# Varying a nanobody against a Rothia ImmA/IrrE family metallo-endopeptidase

The surface covered by this nanobody has two parts. One is a helical face that mixes hydrophobic side chains with polar and charged ones. The other is made mostly of loops, with acidic residues alongside. The target is an ImmA/IrrE family metallo-endopeptidase from Rothia, and the sequence used may be just one domain of it.

Target sequence: MLFEHTFDLPVPIPPHIEIHPTHLTHAAAYTDGIKCIWIDRTLTRIEARCAITHELMHIARGDTCATSKRERRARRATALALLPRIPHGIKDMPLQTVADEHNVTPAVLTDRILIERGEL

Starting nanobody sequence: QVQLVESGGGSVQAGGSLRLSCAASGSISSFYVVGWFRQAPGKEREGVAALYIPVDITYYANSVKGRFTVSLDNAKNTVYLQMNSLKPEDTALYYCAARLDGSSAAFRSYFYDYWGQGTQVTVSA

Computed backbone of the complex, before any changes:
Amino acid sequence: MLFEHTFDLPVPIPPHIEIHPTHLTHAAAYTDGIKCIWIDRTLTRIEARCAITHELMHIARGDTCATSKRERRARRATALALLPRIPHGIKDMPLQTVADEHNVTPAVLTDRILIERGEL
Amino acid sequence: QVQLVESGGGSVQAGGSLRLSCAASGSISSFYVVGWFRQAPGKEREGVAALYIPVDITYYANSVKGRFTVSLDNAKNTVYLQMNSLKPEDTALYYCAARLDGSSAAFRSYFYDYWGQGTQVTVSA
């Protein structure tokens, strides 16, 4: 079964990438920045979709160690990949409803809105 | 260091209301997210509500939707949890928590950097 299909990922997974469902107690996911993504088994489908996309953004840039700049860049890339256009209903609907309808976490929606404001 | 202090807990009969407060020592408007969690005896800590401060996004556990409301008072540097139509199963120790930088998960406790010591809510039948 392909992870791209299972989680409706916005980008294809390069063939050398390994995704490892596991027990994590201190993070949703992490990566070596090269080929491996470890993801917590308890994530919801939406949480996993967002977390895998985020780790793929780190791998795409070769982020083998964490910095605040690398995390900010990955957050920006993730939000744009999952929400290429700002969602409809931002002004007219509860934002939790908008996030749910677009299969993103509230944090991804938050980051996408910050991008529109020039704040991320 | 940011310090968070909860208050407003107490005992109430089912159907009643309580308002919890989470006061911060630093500027709460600079936080990315403030969350409310609760832990009943013998159970795991669970997320209740969250407020994503820069965009004013509120998020609620299904068990409390329509009964609980989270809000921010910038002037008092305080986040509130208004709890209405309380049920005995809402009995728990309630914690506020905060994170300064972006996070992907509203109800995952490992995303929160700062925690209060908790305030007890007891709802009798």
């Amino acid at each position: 079964m392909l992870f791209e299909h299972t989680f409706d990922l916005p980008v294809p997974i390069p063939p050398h990438i390994e995704i490892h469902p596991t027990h994590l107690t201190h993070a949703a996911a992490y990566t070596d920045g090269i080929k491996c993504i470890w993801i917590d088994r308890t994530l919801t489908r939406i949480e996993a979709r967002c977390a895998i996309t985020h780790e793929l953004m780190h791998i795409a840039r070769g982020d083998t160690c964490a910095t605040s700049k690398r995390e900010r860049r990955a957050r920006r890339a993730t939000a744009l990949a999952l929400l290429p256009r700002i969602p409809h209903g931002i002004k007219d609907m509860p934002l939790q409803t908008v996030a749910d309808e677009h299969n993103v976490t509230p944090a991804v929606l938050t980051d996408r809105i910050l991008i529109e404001r020039g704040e991320l | 260091q940011v310090q968070l202090v909860e208050s407003g807990g107490g005992s109430v009969q089912a159907g009643g209301s309580l308002r919890l407060s989470c006061a911060a020592s630093g500027s709460i408007s600079s936080f990315y997210v403030v969350g409310w969690f609760r832990q009943a005896p013998g159970k795991e800590r669970e997320g209740v509500a969250a407020l994503y401060i820069p965009v004013d996004i509120t998020y609620y556990a299904n068990s409390v939707k329509g009964r609980f409301t989270v809000s921010l008072d910038n002037a008092k540097n305080t986040v509130y949890l208004q709890m209405n139509s309380l049920k005995p199963e809402d009995t728990a120790l309630y914690y506020c928590a905060a994170r300064l930088d972006g996070s992907s998960a509203a109800f995952r406790s490992y995303f929160y950097d700062y925690w209060g010591q908790g305030t007890q809510v007891t709802v009798s039948a």

Residues are numbered sequentially along each chain, not by an antibody scheme. Every structure and binding outcome here is an in silico prediction, not a measurement.

At the start, the binder's CDR2 and Tyr32 of its CDR1 lie on the helical face, between target Leu95 and Arg117. CDR3 covers the target loop from Thr25 to Ala28, and its Arg108 forms salt bridges with target Asp40 and Glu47. Each step makes one substitution in the running best, which is initially the starting design.

## Step 1: Y32N

Binder Tyr32, in CDR1, packs against target Thr110 and hydrogen-bonds to Asp111 and the backbone of Ala107. The binder bearing Y32N is predicted to engage the target far less tightly than the running best does.

No reliable binding pose emerges. Asparagine can form hydrogen bonds, but it probably lacks the reach and the broad packing surface of tyrosine. Tyr32 stays.

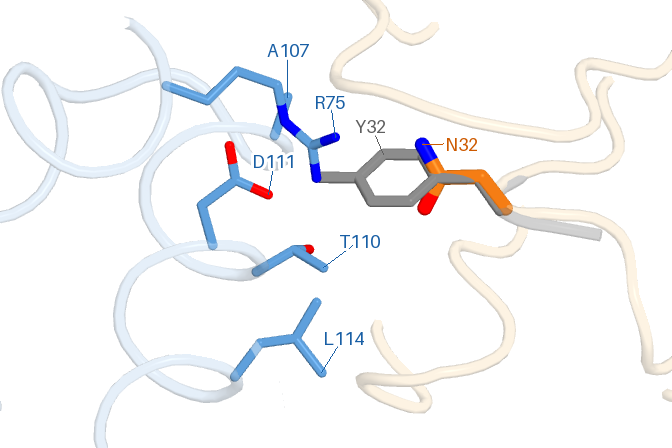
Y32N laid onto the earlier design's pose, with the old side chain in gray, the new one in orange and target residues, including Ala107, Thr110 and Asp111, in blue. These views use one predicted model apiece and draw its polar contacts as dashes; only those that persist from model to model count as bonds in the text.

## Step 2: F111Y

Binder Phe111, in CDR3, rests against target Ala28. Once F111Y is in place, the binder is expected to bind the target more tightly.

Tyrosine keeps that contact and adds a hydrogen bond to the Ala28 backbone, which may contribute to the gain. This variant becomes the running best.

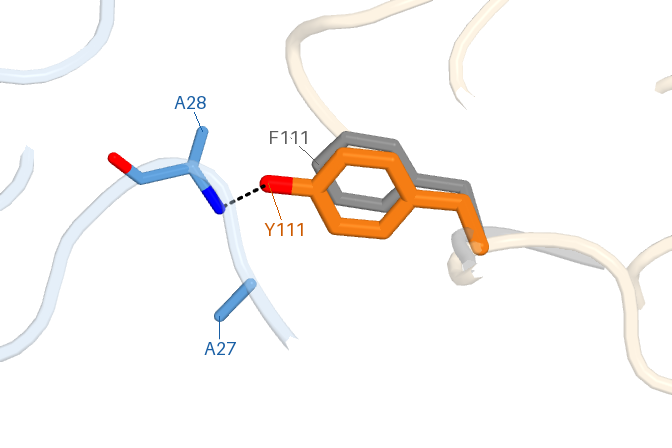
F111Y beside target Ala27 and Ala28.

## Step 3: S103R

Binder Ser103, in CDR3, only grazes target Ala107. When the S103R variant is assessed, its computed binding is much weaker than that of the running best.

The model cannot place this variant with confidence. A long, charged arginine may simply not fit where the small serine sits. Ser103 is kept.

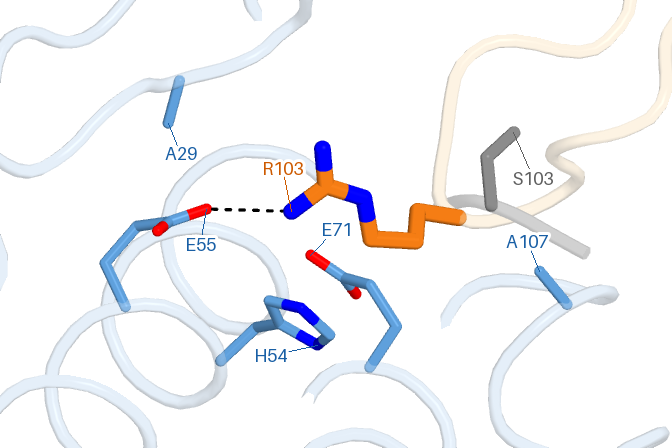
S103R with target His54, Glu55, Glu71 and Ala107.

## Step 4: V55I

Binder Val55, in CDR2, nestles against target Thr110, Ile113 and Leu114. The V55I variant is predicted to bind far less avidly than the running best.

Its pose is uncertain. Isoleucine is just one methylene larger and is also hydrophobic, so the loss suggests a site with little room to spare. Val55 remains.

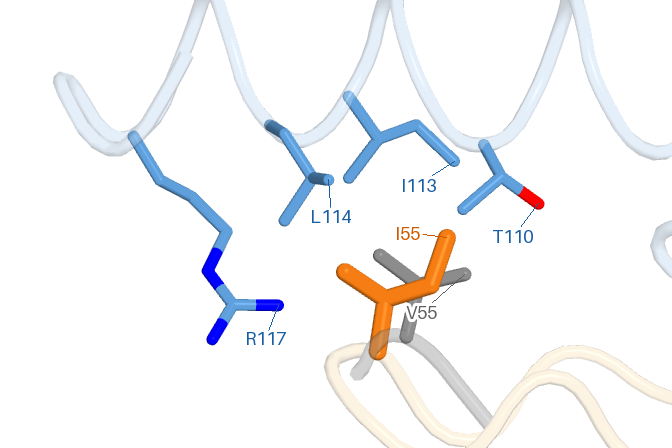
V55I with target Thr110, Ile113, Leu114 and Arg117.

## Step 5: G102S

Binder Gly102, in CDR3, makes only glancing contact with target Arg75. The binder bearing G102S is modelled as engaging the target about as tightly as the running best does.

Serine packs against Arg75 and hydrogen-bonds to it. The cost of taking a polar group out of water, or of restricting the loop, may cancel that benefit. Glycine is retained.

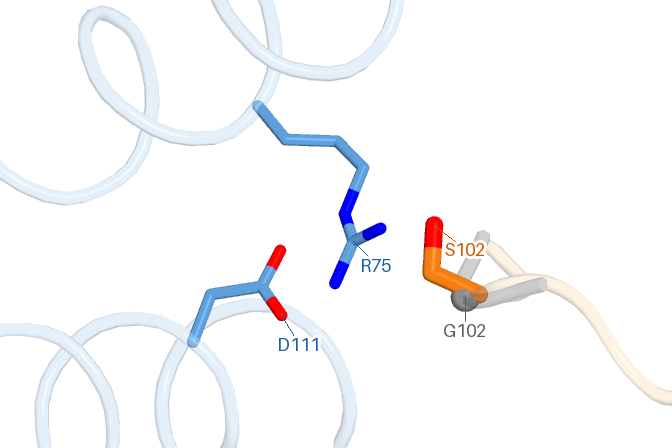
G102S near target Arg75 and Asp111.

## Step 6: Y52M

Binder Tyr52, in CDR2, lies against target Pro106 and Ala107. With Y52M introduced, the binder is predicted to bind much more loosely.

No dependable pose is found. Aromatic rings stack well on proline, and a flexible methionine probably cannot supply the same flat surface. Tyr52 stays.

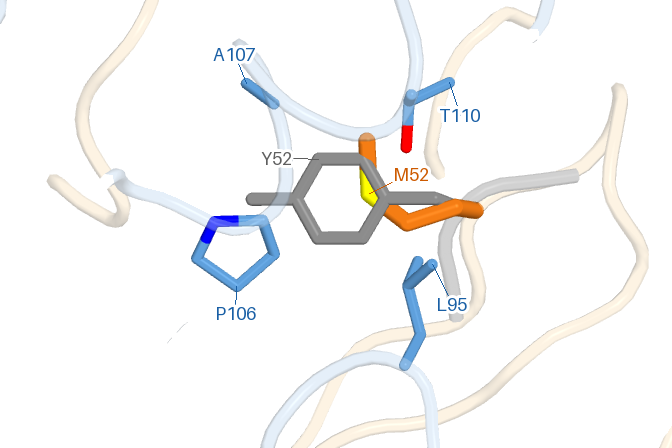
Y52M with target Leu95, Pro106, Ala107 and Thr110.

## Step 7: G102V

This step returns to binder Gly102, which brushes target Arg75. Assessed for binding, the G102V variant is computed to be far weaker than the running best.

Valine packs against Arg75, and binder Lys65 gains a salt bridge with target Asp100. However, binder Tyr32 loses its hydrogen bond to the Ala107 backbone, and binder Arg108 loses its salt bridge with Asp40. The branched side chain seems to shift the binder on the target, unsettling both parts of the interface. The substitution is dropped.

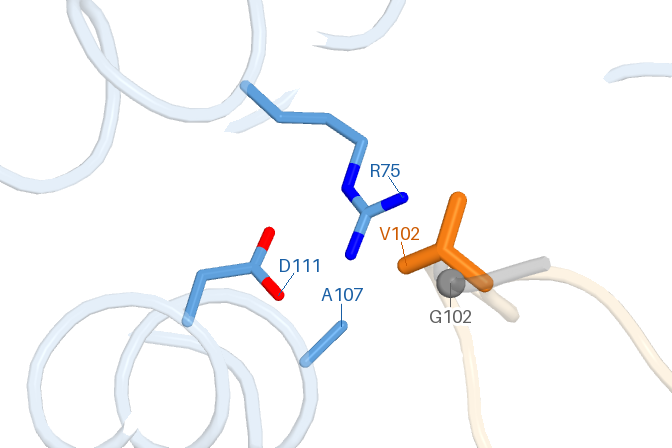
G102V with target Arg75, Ala107 and Asp111.

## Step 8: G102L

Leucine now replaces the same binder glycine at the edge of target Arg75. The G102L variant is expected to bind far less avidly than the running best.

It has no convincing pose. With serine tolerated and both valine and leucine costly, this position appears to need a small residue. Gly102 stays.

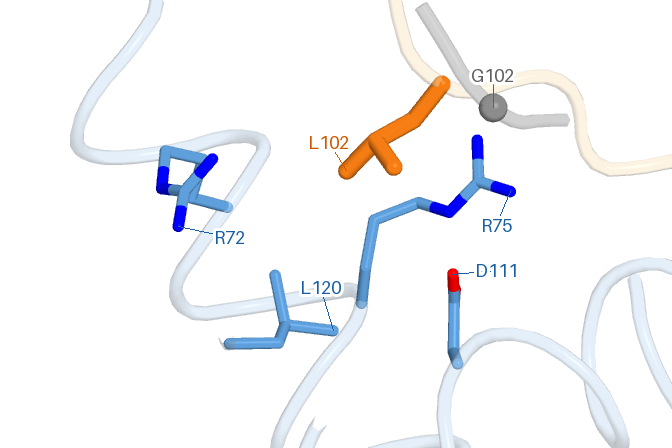
G102L with target Arg72, Arg75, Asp111 and Leu120.

## Step 9: Y110T

Binder Tyr110, in CDR3, spreads across target Thr25, His26, Ala27 and Ala28. The binder bearing Y110T is predicted to engage the target much less tightly than the running best does.

Threonine touches only Thr25, hydrogen-bonding to its backbone, while binder Tyr111 picks up contact with Ala27. These additions apparently cannot replace the tyrosine's coverage of the loop. Tyr110 is kept.

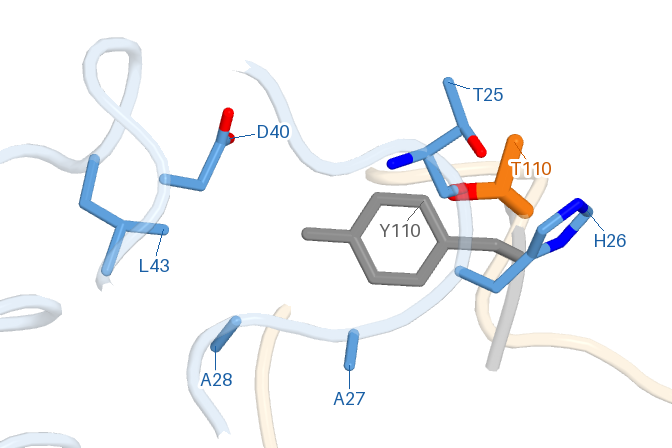
Y110T beside the target loop from Thr25 to Ala28.

## Step 10: Y111V

Binder Tyr111, introduced in step 2, packs against target Ala28 and hydrogen-bonds to its backbone. Once Y111V is made, the binder is predicted to bind more tightly.

Valine has no persistent contact with the target, so the contacts do not explain the gain. An effect on the shape of CDR3 is possible, and the hydrogen bond from step 2 appears dispensable. The Val111 variant becomes the running best.

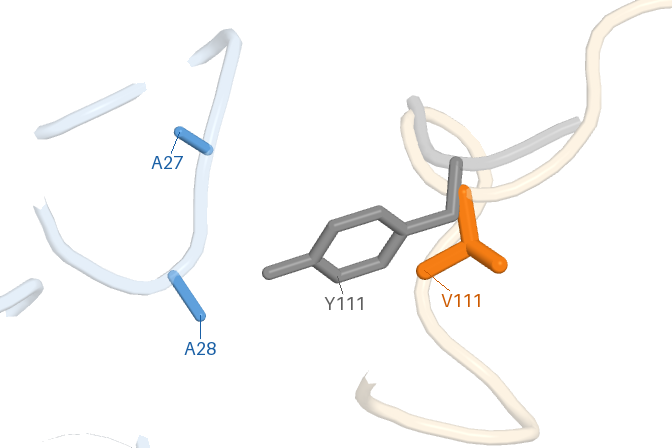
Y111V near target Ala27 and Ala28.

## Step 11: V55I

V55I is now tried with Val111 present, and binder Val55 still sits against target Thr110, Ile113 and Leu114. The variant's computed binding is much weaker than that of the running best.

This time there is a pose, in which isoleucine keeps those contacts and also reaches Arg117. The contacts alone do not account for the loss, though crowding would fit both this result and step 4. Val55 remains.

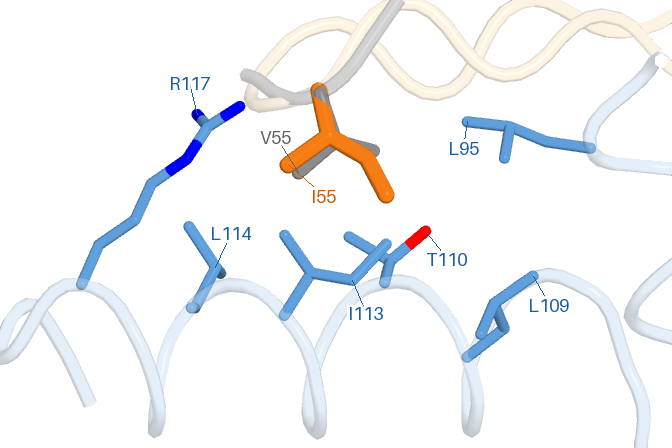
V55I among target Leu109, Thr110, Ile113, Leu114 and Arg117.

## Step 12: Y59F

Binder Tyr59, in CDR2, leans on target Gln96 and Pro106. The Y59F variant is predicted to bind about as well as the running best.

Phenylalanine preserves both contacts, although binder Arg108 loses a hydrogen bond to target Thr42. The ring seems to do the work here, with little help from the hydroxyl. Tyr59 is retained.

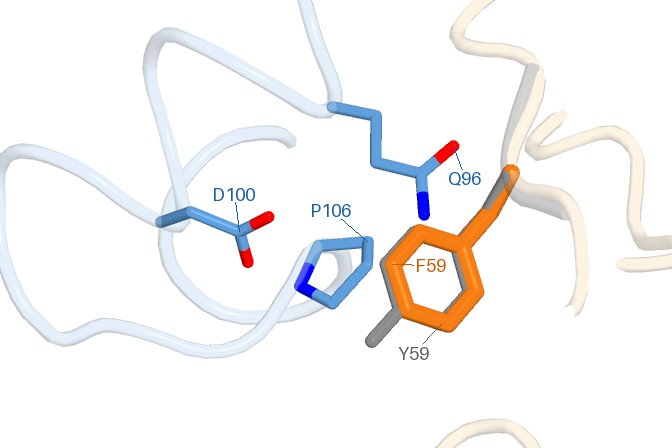
Y59F with target Gln96, Asp100 and Pro106.

## Step 13: V55F

Phenylalanine takes the place of binder Val55, against target Thr110, Ile113 and Leu114. The binder bearing V55F is expected to engage the target far less tightly than the running best does.

The model settles on no trustworthy pose. If isoleucine is already too large, a rigid ring would probably be harder still to accommodate. The substitution is set aside.

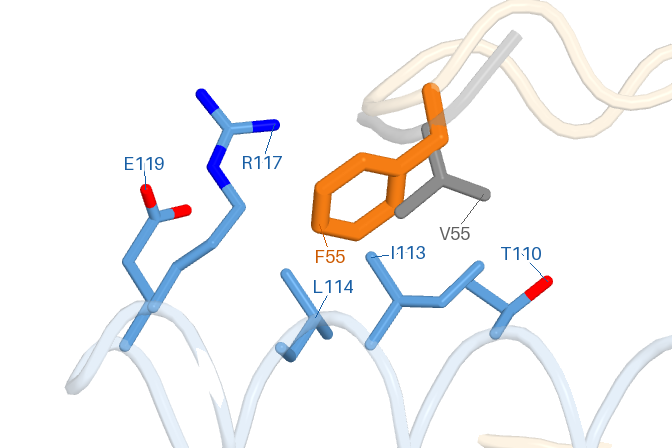
V55F with target Thr110, Ile113, Leu114 and Arg117.

## Step 14: Y110F

In the running best, binder Tyr110 covers target His26, Ala27 and Ala28 and hydrogen-bonds to the Ala28 backbone. With Y110F in place, the binder is predicted to bind much more loosely.

Phenylalanine keeps the packing but loses the hydrogen bond, and binder Ala105 loses contact with target Glu47. Together with step 9, this suggests that the site needs both a ring and a hydroxyl at its tip. Tyr110 stays.

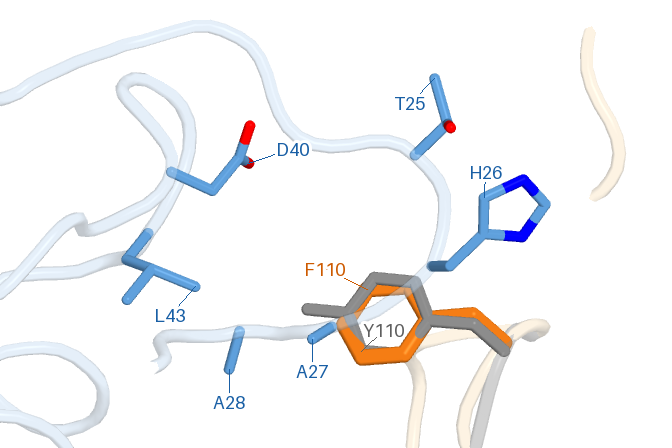
Y110F with target His26, Ala27, Ala28 and Asp40.

## Step 15: I57F

Binder Ile57, in CDR2, contacts target Leu95, Leu109 and Thr110. When the I57F variant is assessed, its computed binding is far stronger than that of the running best.

Phenylalanine keeps both leucines, gives up Thr110 and reaches Gln96, Ala99 and Pro106. The ring probably fills a largely hydrophobic hollow between the helices that isoleucine only partly occupies. This variant becomes the running best.

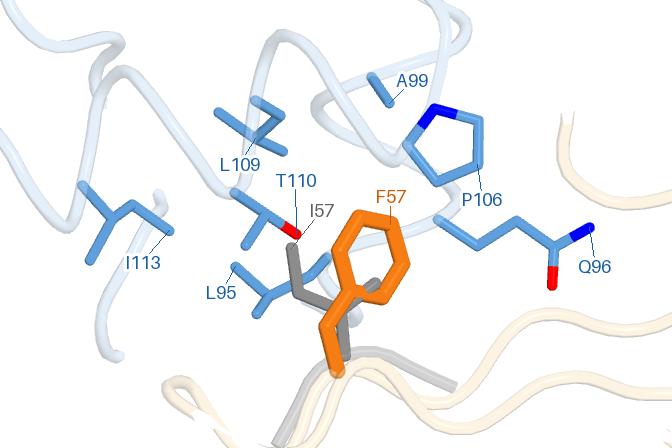
I57F among target Leu95, Gln96, Ala99, Pro106 and Leu109.

## Step 16: Y59K

Binder Tyr59 still rests on target Gln96 and Pro106. The Y59K variant is predicted to bind far less avidly than the running best.

Lysine hardly reaches either residue. Binder Val55 loses contact with Leu114, and the backbone of framework Tyr60 loses its hydrogen bond to Gln96, although binder Arg108 regains a salt bridge with Asp40. Since phenylalanine is tolerated here, the ring probably helps to seat CDR2 on the helical face. Tyr59 is kept.

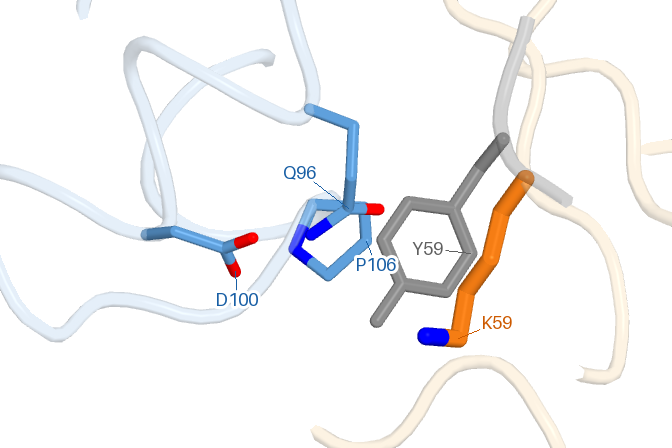
Y59K with target Gln96, Asp100 and Pro106.

## Step 17: V55Q

Binder Val55 now touches target Arg117 as well as Thr110, Ile113 and Leu114. The binder bearing V55Q is modelled as engaging the target much less tightly than the running best does.

No credible pose results. Glutamine is larger than valine, like the other replacements tried here, and its polar amide is probably ill suited to this mostly hydrophobic patch. Val55 remains.

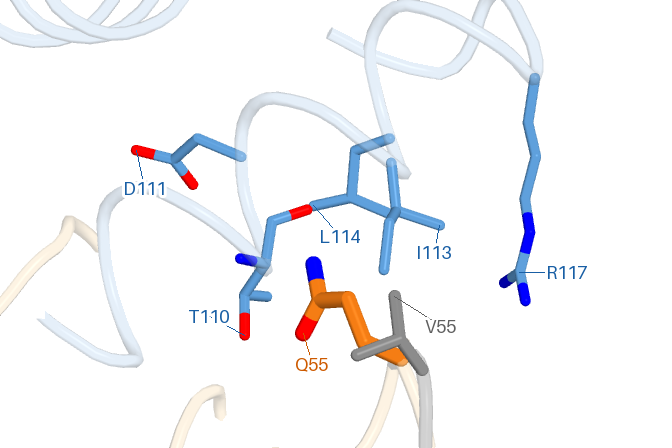
V55Q laid onto the earlier design's pose, with target Thr110, Ile113, Leu114 and Arg117.

## The resulting design

The best design overall is the one from step 15, which carries I57F/F111V relative to the start. It has a confidently modelled interface and is predicted to bind far more strongly than the starting nanobody.

Final nanobody sequence: QVQLVESGGGSVQAGGSLRLSCAASGSISSFYVVGWFRQAPGKEREGVAALYIPVDFTYYANSVKGRFTVSLDNAKNTVYLQMNSLKPEDTALYYCAARLDGSSAAFRSYVYDYWGQGTQVTVSA

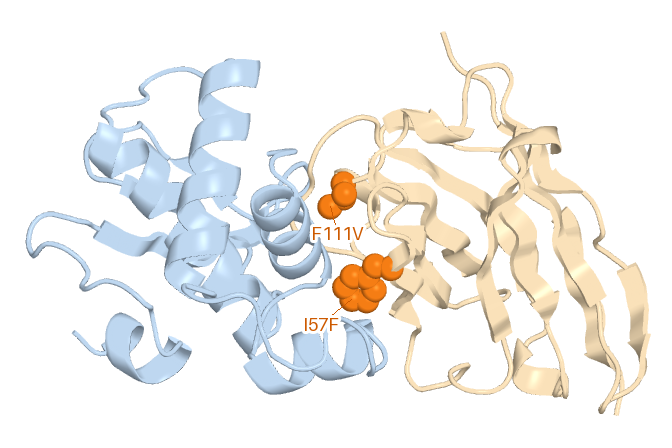
The whole final complex, with the target in pale blue, the binder in pale orange and the I57F/F111V side chains as orange spheres.

## What this target wants from a binder

On the helical face, the predictions favor side chains matched to the space available. Binder position 57 benefits from a phenylalanine among target Leu95, Ala99, Pro106 and Leu109, while position 55 prefers a compact valine against Ile113 and Leu114. Aromatic rings at binder positions 52 and 59 lie on target Pro106, with either tyrosine or phenylalanine serving at 59. Binder Tyr32 combines packing with hydrogen bonds to Asp111 and the Ala107 backbone.

On the loop side, the predictions favor tyrosine at binder position 110. It covers target Thr25 to Ala28 and, in the final model, hydrogen-bonds to Asp40. Binder Arg108 pairs with Glu47 and hydrogen-bonds to Thr42, though no substitution tests its importance. Position 111 does best with valine among the residues tried, without needing steady target contact.

The changes to avoid, according to these models, are added bulk at binder position 55, anything much larger than serine at 102, arginine at 103, loss of the rings at 32, 52, 59 or 110, and loss of the Tyr110 hydroxyl.